# Editing a minibinder against a DUF3788 family protein

The target was a DUF3788 family protein from Phycisphaerales.

Target sequence: MTQDLTSALPWQNRWATPTLENLLAPLNPQHAEVFTELMKELEQYEDVTYEFHWYGPSWNWTLEYYFINPKAKDKKGETLGYFVPNVIGPVVCITLTDDQMEGMPMRRLNRMIREALKSAKSAVQLHWCTWTPTTNAEVVHLSDLIKRKYKMVTGEK

Starting binder: MPLTTEEKLRRLFELIGGNPADQREVERRVERAAGDPKLQAKIDAEAERVAALTPAQLRRIRSRQ

The two are predicted to dock like this:
């Protein structure tokens, strides 16, 4: 019917699932770099993939990374986190179960990561931790958190 | 007397708010709980506690977000 406000923002058109490339193209280079670096971290892990999901007007199309559960053919494994594209700044949400939170070595985590984990909202034995990273240092700290969650979910350590 | 899944979700959605991604995660946890009696008991108890909260208490909890 009417053109979207910017006419090509792929994550805002609920009728067309974006591609990874057209998701990144409208972002400024710094924001695109943040997502790209975090995606590279996730590409290192086997049994990890992503899907786009429409989450209404607040998150639009969001990139959800999750484990593939080979024993449950029709079921997803555990979600690692969400990458929410936004021209103002990228949003990253990492979920942690109560057990995963208890297993986190809080003293070894970067202060900003640790403080966000402690203040995260929680329900159903799950914690939602959200950041808007814009610097390489923040990306490095988030990558560390993702790696720690991956090891907990896979039973590595 | 046990809460139906729909009643459980309604109460948990009041706790977590209207963000659809958060609601999807709550739905997944409730579904997983069907095969995990310990998790199911904790989620059921949580839903019952939410039913006892006043609207002001719920707003205070949600404002932490």
């Amino acid at each position: 019917m009417t053109q979207d406000l910017t006419s090509a923002l792929p994550w805002q058109n609920r009728w067309a699932t974006p591609t990874l490339e057209n998701l990144l193209a409208p972002l400024n280079p710094q924001h695109a770099e943040v997502f790209t670096e975090l995606m590279k971290e996730l590409e290192q892990y086997e049994d990890v993939t992503y899907e786009f999901h429409w989450y209404g007007p607040s998150w639009n199309w969001t990139l959800e990374y999750y484990f593939i559960n080979p024993k449950a053919k029709d079921k997803k494994g555990e979600t690692l986190g969400y990458f929410v594209p936004n021209v103002i700044g990228p949003v990253v949400c990492i979920t942690l179960t109560d057990d995963q939170m208890e297993g986190m070595p809080m003293r070894r985590l970067n202060r900003m990561i640790r403080e966000a984990l402690k203040s995260a909202k929680s329900a159903v034995q799950l914690h939602w931790c959200t950041w808007t990273p814009t610097t390489n240092a923040e990306v490095v700290h988030l990558s560390d958190l993702i790696k720690r969650k991956y090891k907990m979910v896979t039973g590595e350590k | 007397m046990p809460l139906t899944t729909e009643e459980k979700l309604r109460r948990l959605f009041e706790l977590i708010g209207g963000n659809p991604a958060d609601q999807r995660e709550v739905e997944r946890r409730v579904e997983r709980a069907a095969g995990d009696p310990k998790l199911q008991a904790k989620i059921d108890a949580e839903a019952e506690r939410v039913a006892a909260l006043t609207p002001a208490q719920l707003r205070r909890i949600r404002s932490r977000q």

All structures and outcomes here came from computational prediction, and none was tested experimentally.

## N19L+I43M

N19L+I43M was predicted to be very harmful. In the starting binder, which served as the working design, loop residue N19 grazed the target's S58 and W59, while I43 in helix 3 rested against target V124. The mutant could not be placed reliably on the target, leaving no new contacts to inspect and no way to divide the blame.

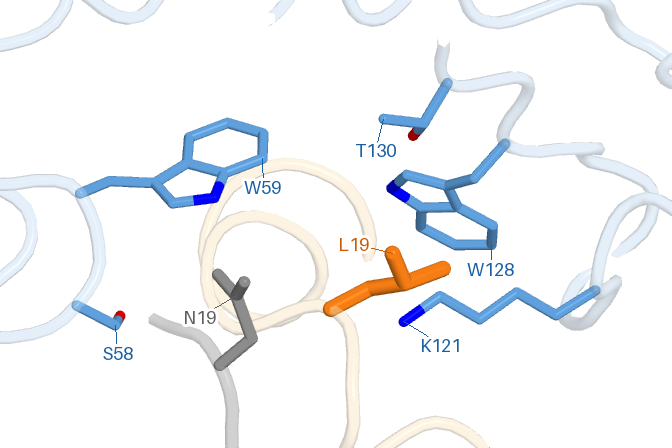
N19L superposed near target S58, W59 and K121, with the old side chain gray, the new one orange and target residues blue. Each close-up shows one of several predicted models, with close polar atoms joined by dashes; a bond that most other predictions lack is treated as absent in the text.

## L12K+A21G+E46K

The prediction for L12K+A21G+E46K was also strongly harmful. Binder L12 and E46 had both contacted target V124, and A21 had lain against target Y55 and W59. The edits brought positive charges toward a hydrophobic patch and removed a methyl group from beside aromatic rings. Any of these might explain why no convincing complex emerged.

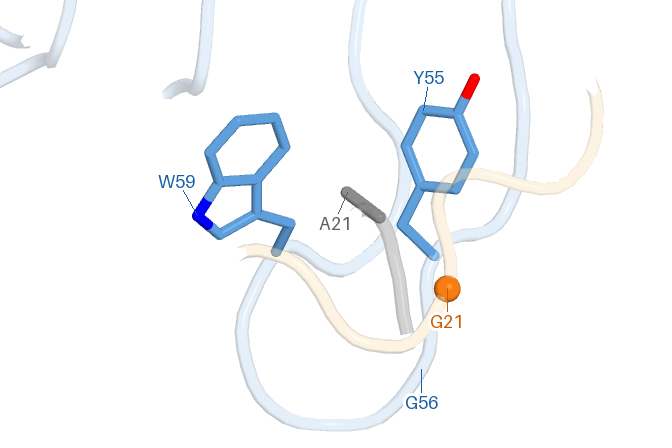
A21G beside target Y55, G56 and W59.

## L15A

On its own, L15A was predicted to do severe harm. This helix 1 leucine only brushed target A123, yet without it the binding mode became uncertain. So light a contact hardly explains the result; the leucine may have supported the binder's own helical core.

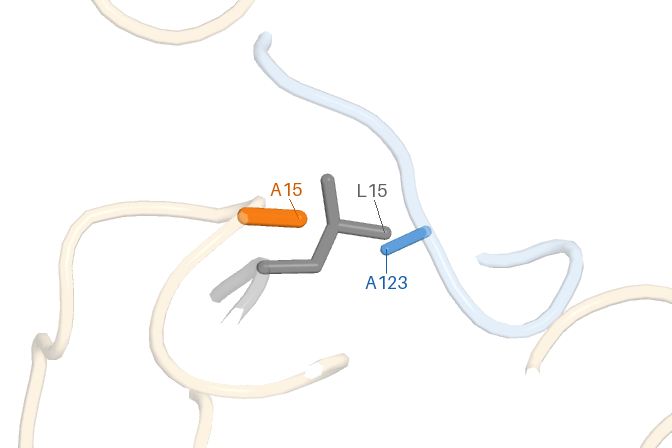
L15A next to target A123.

## L12M+A21I+K42T

L12M+A21I+K42T was predicted to be harmful, though less so than the preceding mutants. The original side chains had leaned on target V124, the Y55/W59 pair and Q125, respectively. Methionine kept position 12 hydrophobic, but isoleucine added bulk to the loop and threonine shortened the reach from helix 3. With no trustworthy placement, these effects could not be separated.

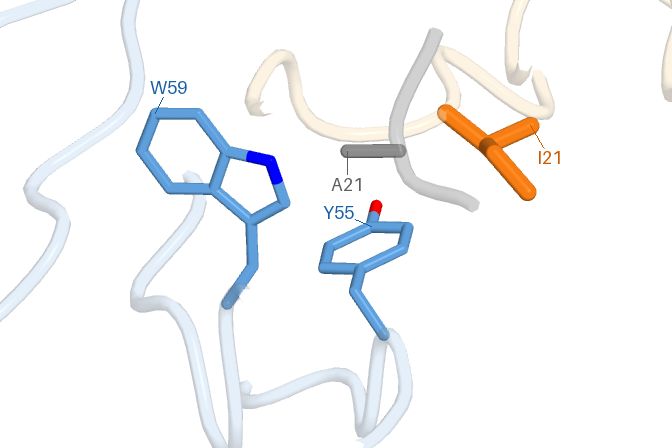
A21I with target Y55 and W59.

## E46K

Tested alone, E46K was predicted to be highly harmful. The helix 3 glutamate had sat against target A123 and hydrogen-bonded to the backbone of V124. Lysine cannot accept a hydrogen bond as a carboxylate does, which may be why the mutant found no clear position. This edit could by itself account for the outcome of L12K+A21G+E46K.

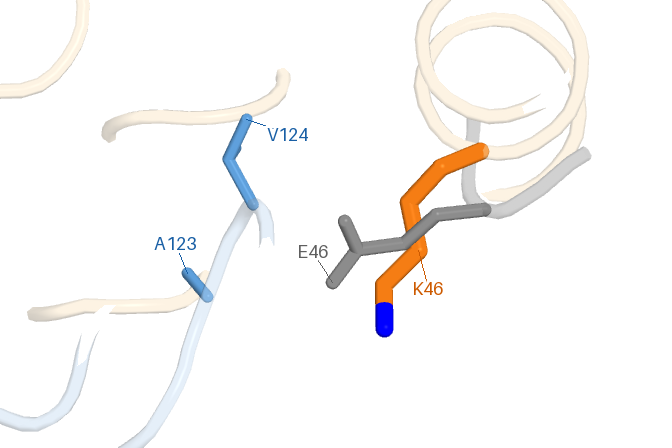
E46K near target A123 and V124.

## R24V+R28K+Q65L

R24V+R28K+Q65L came out as very harmful in the prediction. Both helix 2 arginines had formed salt bridges with target E64; R24 also hydrogen-bonded to target H53 and Y55, and R28 to T79. The binder's terminal Q65 had touched target K121. Valine cannot make such polar bonds and lysine offers fewer than arginine, so a weakened network plausibly lay behind the ill-defined complex.

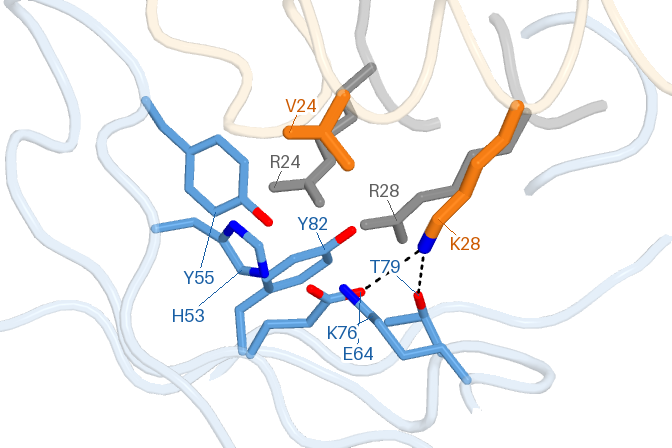
R24V and R28K among target H53, Y55, E64 and T79.

## D22A+E25G+L39T

Severe harm was predicted for D22A+E25G+L39T. Binder D22 had paired with target K121 and hydrogen-bonded to W128, E25 had bonded to target Y82 while lying against L126 and W128, and L39 had met target Q125. The mutant had no dependable docking position. It had lost polar partners, and glycine may also have loosened helix 2.

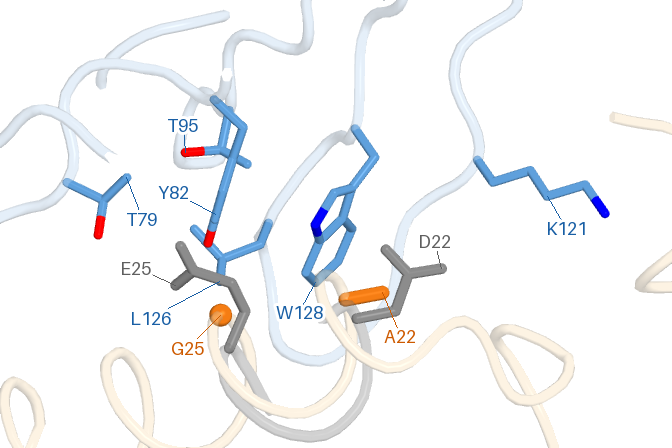
D22A and E25G facing target Y82, K121, L126 and W128.

## I16S+A21I

I16S+A21I was predicted to be deeply harmful, and its position on the target was unresolved. Binder I16, in helix 1, had only skimmed target K121 and A123, but serine removed hydrophobic bulk that may have mattered to the fold. Isoleucine at 21 could also have crowded target Y55 and W59.

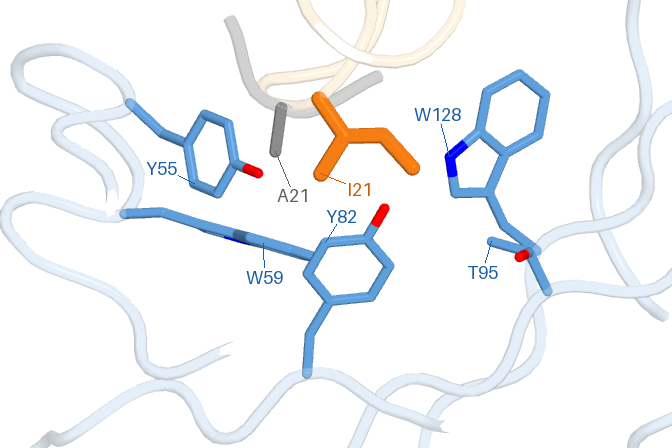
A21I near target Y55, W59 and W128.

## R28M+I43F+E46G

For R28M+I43F+E46G, the predicted effect was again very harmful. Methionine could not reproduce the binder's salt bridge to target E64, phenylalanine enlarged the side chain facing target V124, and glycine removed the group bonded to that valine's backbone. No credible complex remained to show which mattered most.

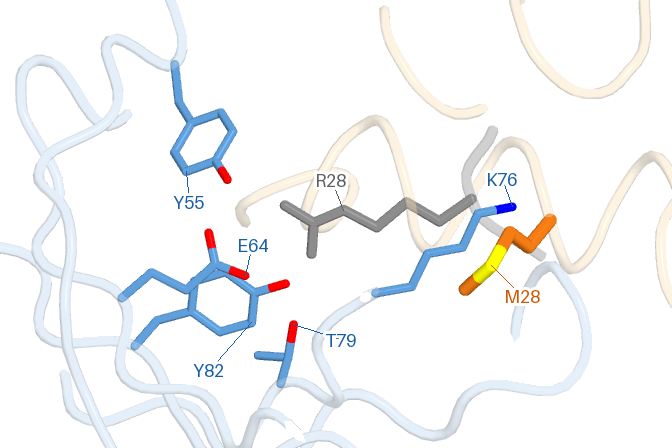
R28M near target Y55, E64 and T79.

## I43G

I43G was predicted to be strongly harmful by itself. It stripped away the side chain that had covered target V124 and put a flexible residue into helix 3. Lost hydrophobic contact, a less stable helix or both could explain the uncertain placement.

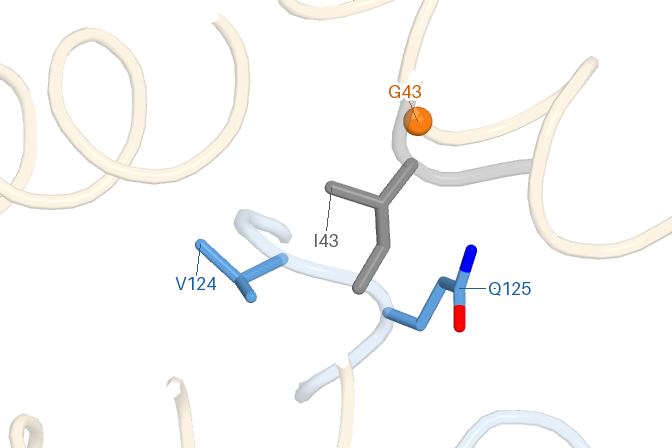
I43G opposite target V124 and Q125.

## N19D+R29G

The pair N19D+R29G was predicted to cause great harm. Binder R29 had lain along target V124 and hydrogen-bonded to its backbone, neither of which a glycine side chain could replace. N19D added a charge near target S58 and W59. The mutant lacked a well-defined binding mode, and neither edit was tested alone.

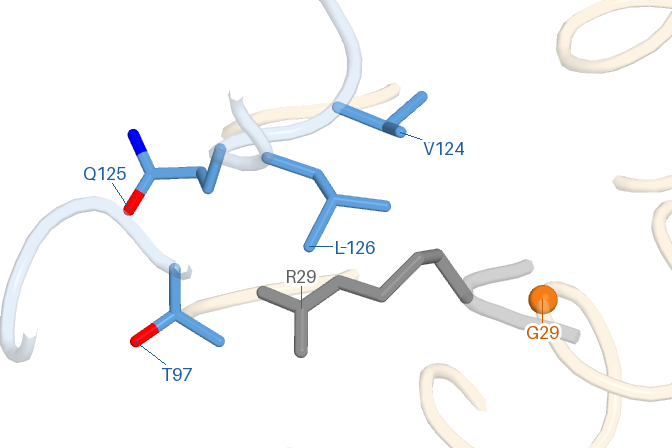
R29G superposed near target T97, V124, Q125 and L126.

## L12V+R24L+R29K

Despite two conservative edits, L12V+R24L+R29K was predicted to be very harmful. Binder positions 12 and 29 both offered smaller side chains to target V124, while leucine at 24 gave up the polar bonds to target H53, Y55 and E64. That was the sharpest chemical change, but no reliable complex confirmed its role. The working design remained the starting sequence.

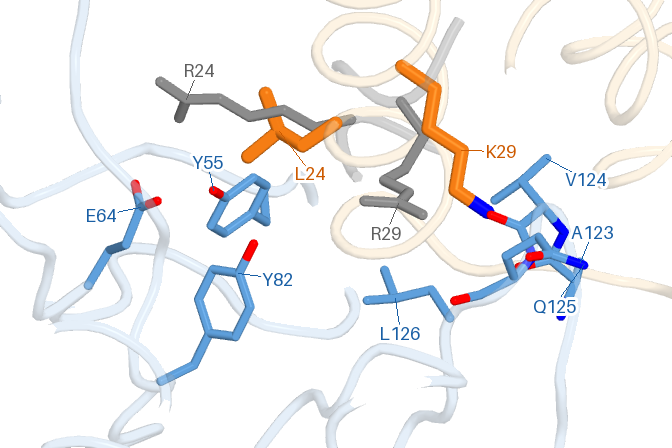
R24L and R29K superposed near target Y55, E64 and V124.

## I16V+P20R

I16V+P20R was predicted to be helpful and became the working design. Binder V16 lightly touched target A123 and W128, where isoleucine had touched K121 and A123. R20 lay against target Y55, as proline had. These small differences do not explain the gain, although replacing proline may have relaxed the loop and freed a backbone NH for hydrogen bonding.

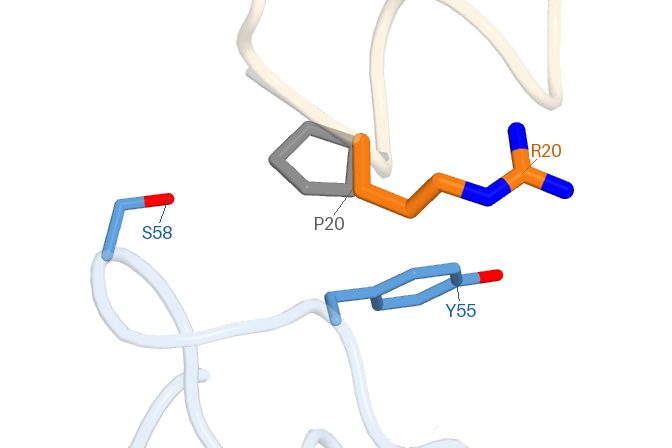
P20R beside target Y55 and S58.

## G17M+D22N+R29I

The prediction for G17M+D22N+R29I was helpful, and all three edits were carried forward. Binder G17 had made no steady contact, whereas methionine reached target K121 and W128. D22 had engaged those same residues; N22 instead hydrogen-bonded to target Y55 and E64 and nestled against Y82. A neutral amide presumably suited the acidic E64 better than a carboxylate would. I29 gave up arginine's bonds to the backbone of target V124 and Q125, keeping only light contact there.

The binder also shifted. Its F13 settled against target A123 and L126 and its L9 reached V124, while L12 and A21 lost their close contacts. The gain could not be assigned to any one edit.

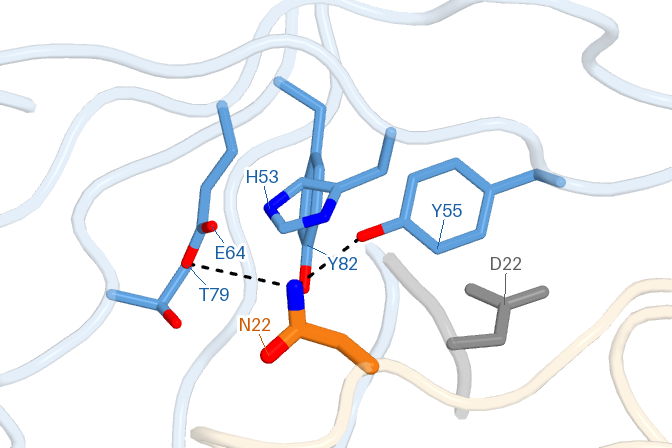
D22N in the superposed binders, near target Y55, E64 and Y82.

## F13Y

F13Y was predicted to be helpful and joined the working design. The helix 1 ring stayed against target A123, L126 and W128, and tyrosine added a hydrogen bond to the backbone of V124. The likely benefit was a hydroxyl finding a partner while the hydrophobic fit was preserved. Elsewhere, binder I29, R32 and K42 gained contact with target Q125, T97 and V124, respectively, while L9 left V124.

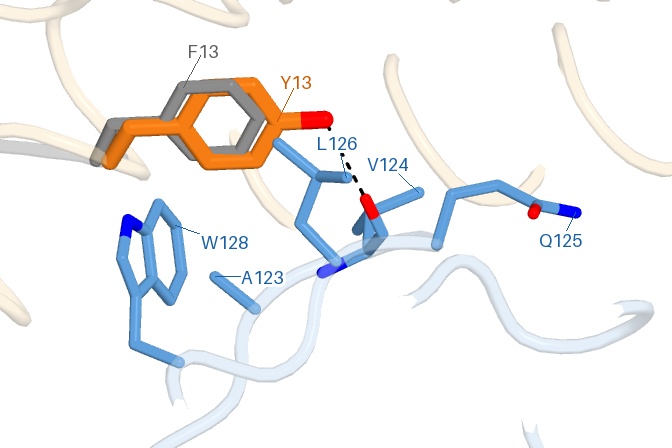
F13Y among target A123, V124, L126 and W128.

## N19P+E46D

N19P+E46D was predicted to be harmful. Binder N19 had by now rested against target W59, but proline only grazed Y55 and S58. The neighbouring R20 moved onto W59 and lost its backbone hydrogen bond to target Y55. Since D46 still contacted target V124, a proline-distorted loop seemed the likelier cause, though it was not isolated. Neither edit was kept.

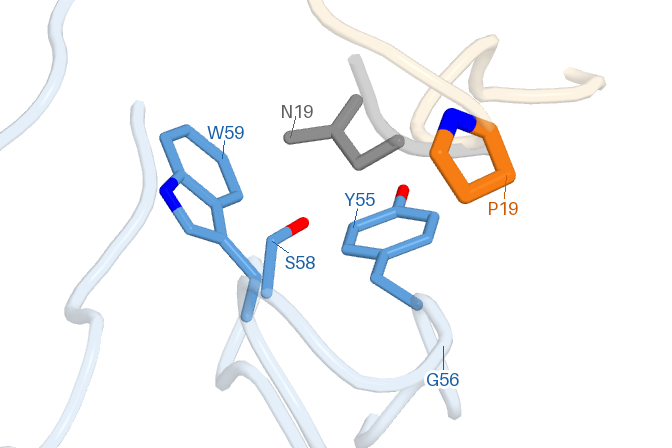
N19P near target Y55, S58 and W59.

## L12A+N19P+E46D

Relative to the working design, L12A+N19P+E46D was predicted to be very harmful. Binder P19 only skimmed target W54, Y55 and G56, and D46 gained a hydrogen bond to target Q125. The binder shifted, and its Y13 lost both the contact with target A123 and the bond to V124's backbone.

Comparison with N19P+E46D pointed to L12A for the extra harm. Leucine had only brushed target A123 and V124, and alanine still brushed V124, so the larger side chain probably served to hold helix 1 in position.

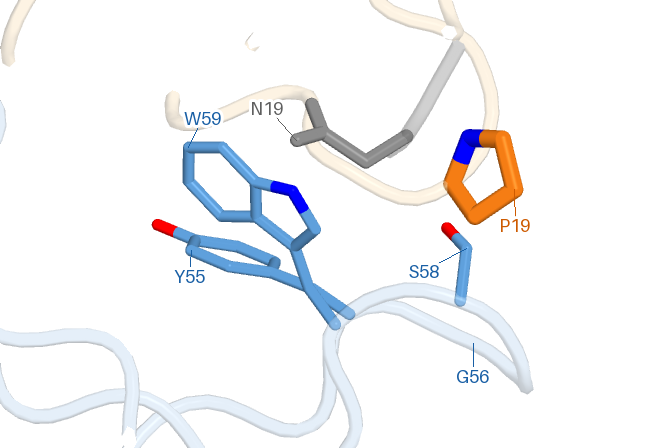
N19P alongside target Y55, G56, S58 and W59.

## The resulting design

The best design carried F13Y+I16V+G17M+P20R+D22N+R29I. It was predicted to be far better than the start, with a confidently modelled interface.

Final binder: MPLTTEEKLRRLYELVMGNRANQREVERIVERAAGDPKLQAKIDAEAERVAALTPAQLRRIRSRQ

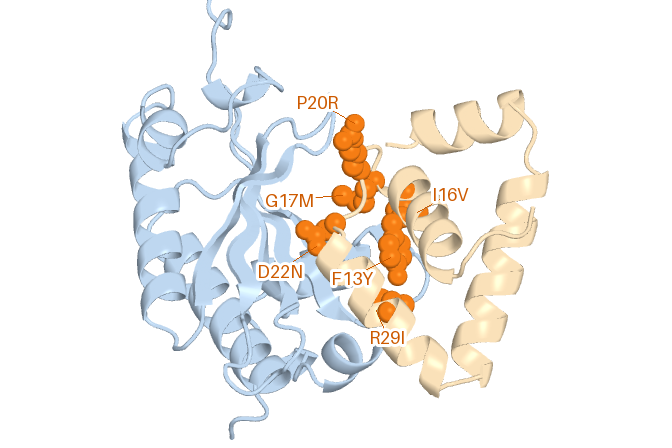
The final complex, with the target pale blue, the binder pale orange and side chains that differ from the start as orange spheres.

## What the target wants

The predictions favored hydrophobic cover over the target's K121–W128 segment. Binder Y13 supplied an aromatic ring and a hydroxyl for the V124 backbone, with the nonpolar V16 and M17 beside it. I29, L39, K42 and E46 lined target V124–L126. Of the retained edits, only F13Y was shown to help on its own.

Around target Y55, E64 and Y82, the predictions favored polar partners: a backbone at binder position 20 free to bond with Y55, and a neutral amide at 22. In the final model, binder R24 formed salt bridges with target E51 and E64, R28 paired with E78, and E25 hydrogen-bonded to Y82 and T95. Every mutant that replaced one of these three charged residues fared much worse, though always with other edits present.

The clearest things to avoid were lysine at binder position 46 and cutting L12, L15 or I43 down to alanine or glycine, even where the target contact looked minor. Proline at 19 was also suspect. The predictions favored keeping those bulky helical residues while refining the end of helix 1 and the loop that follows it.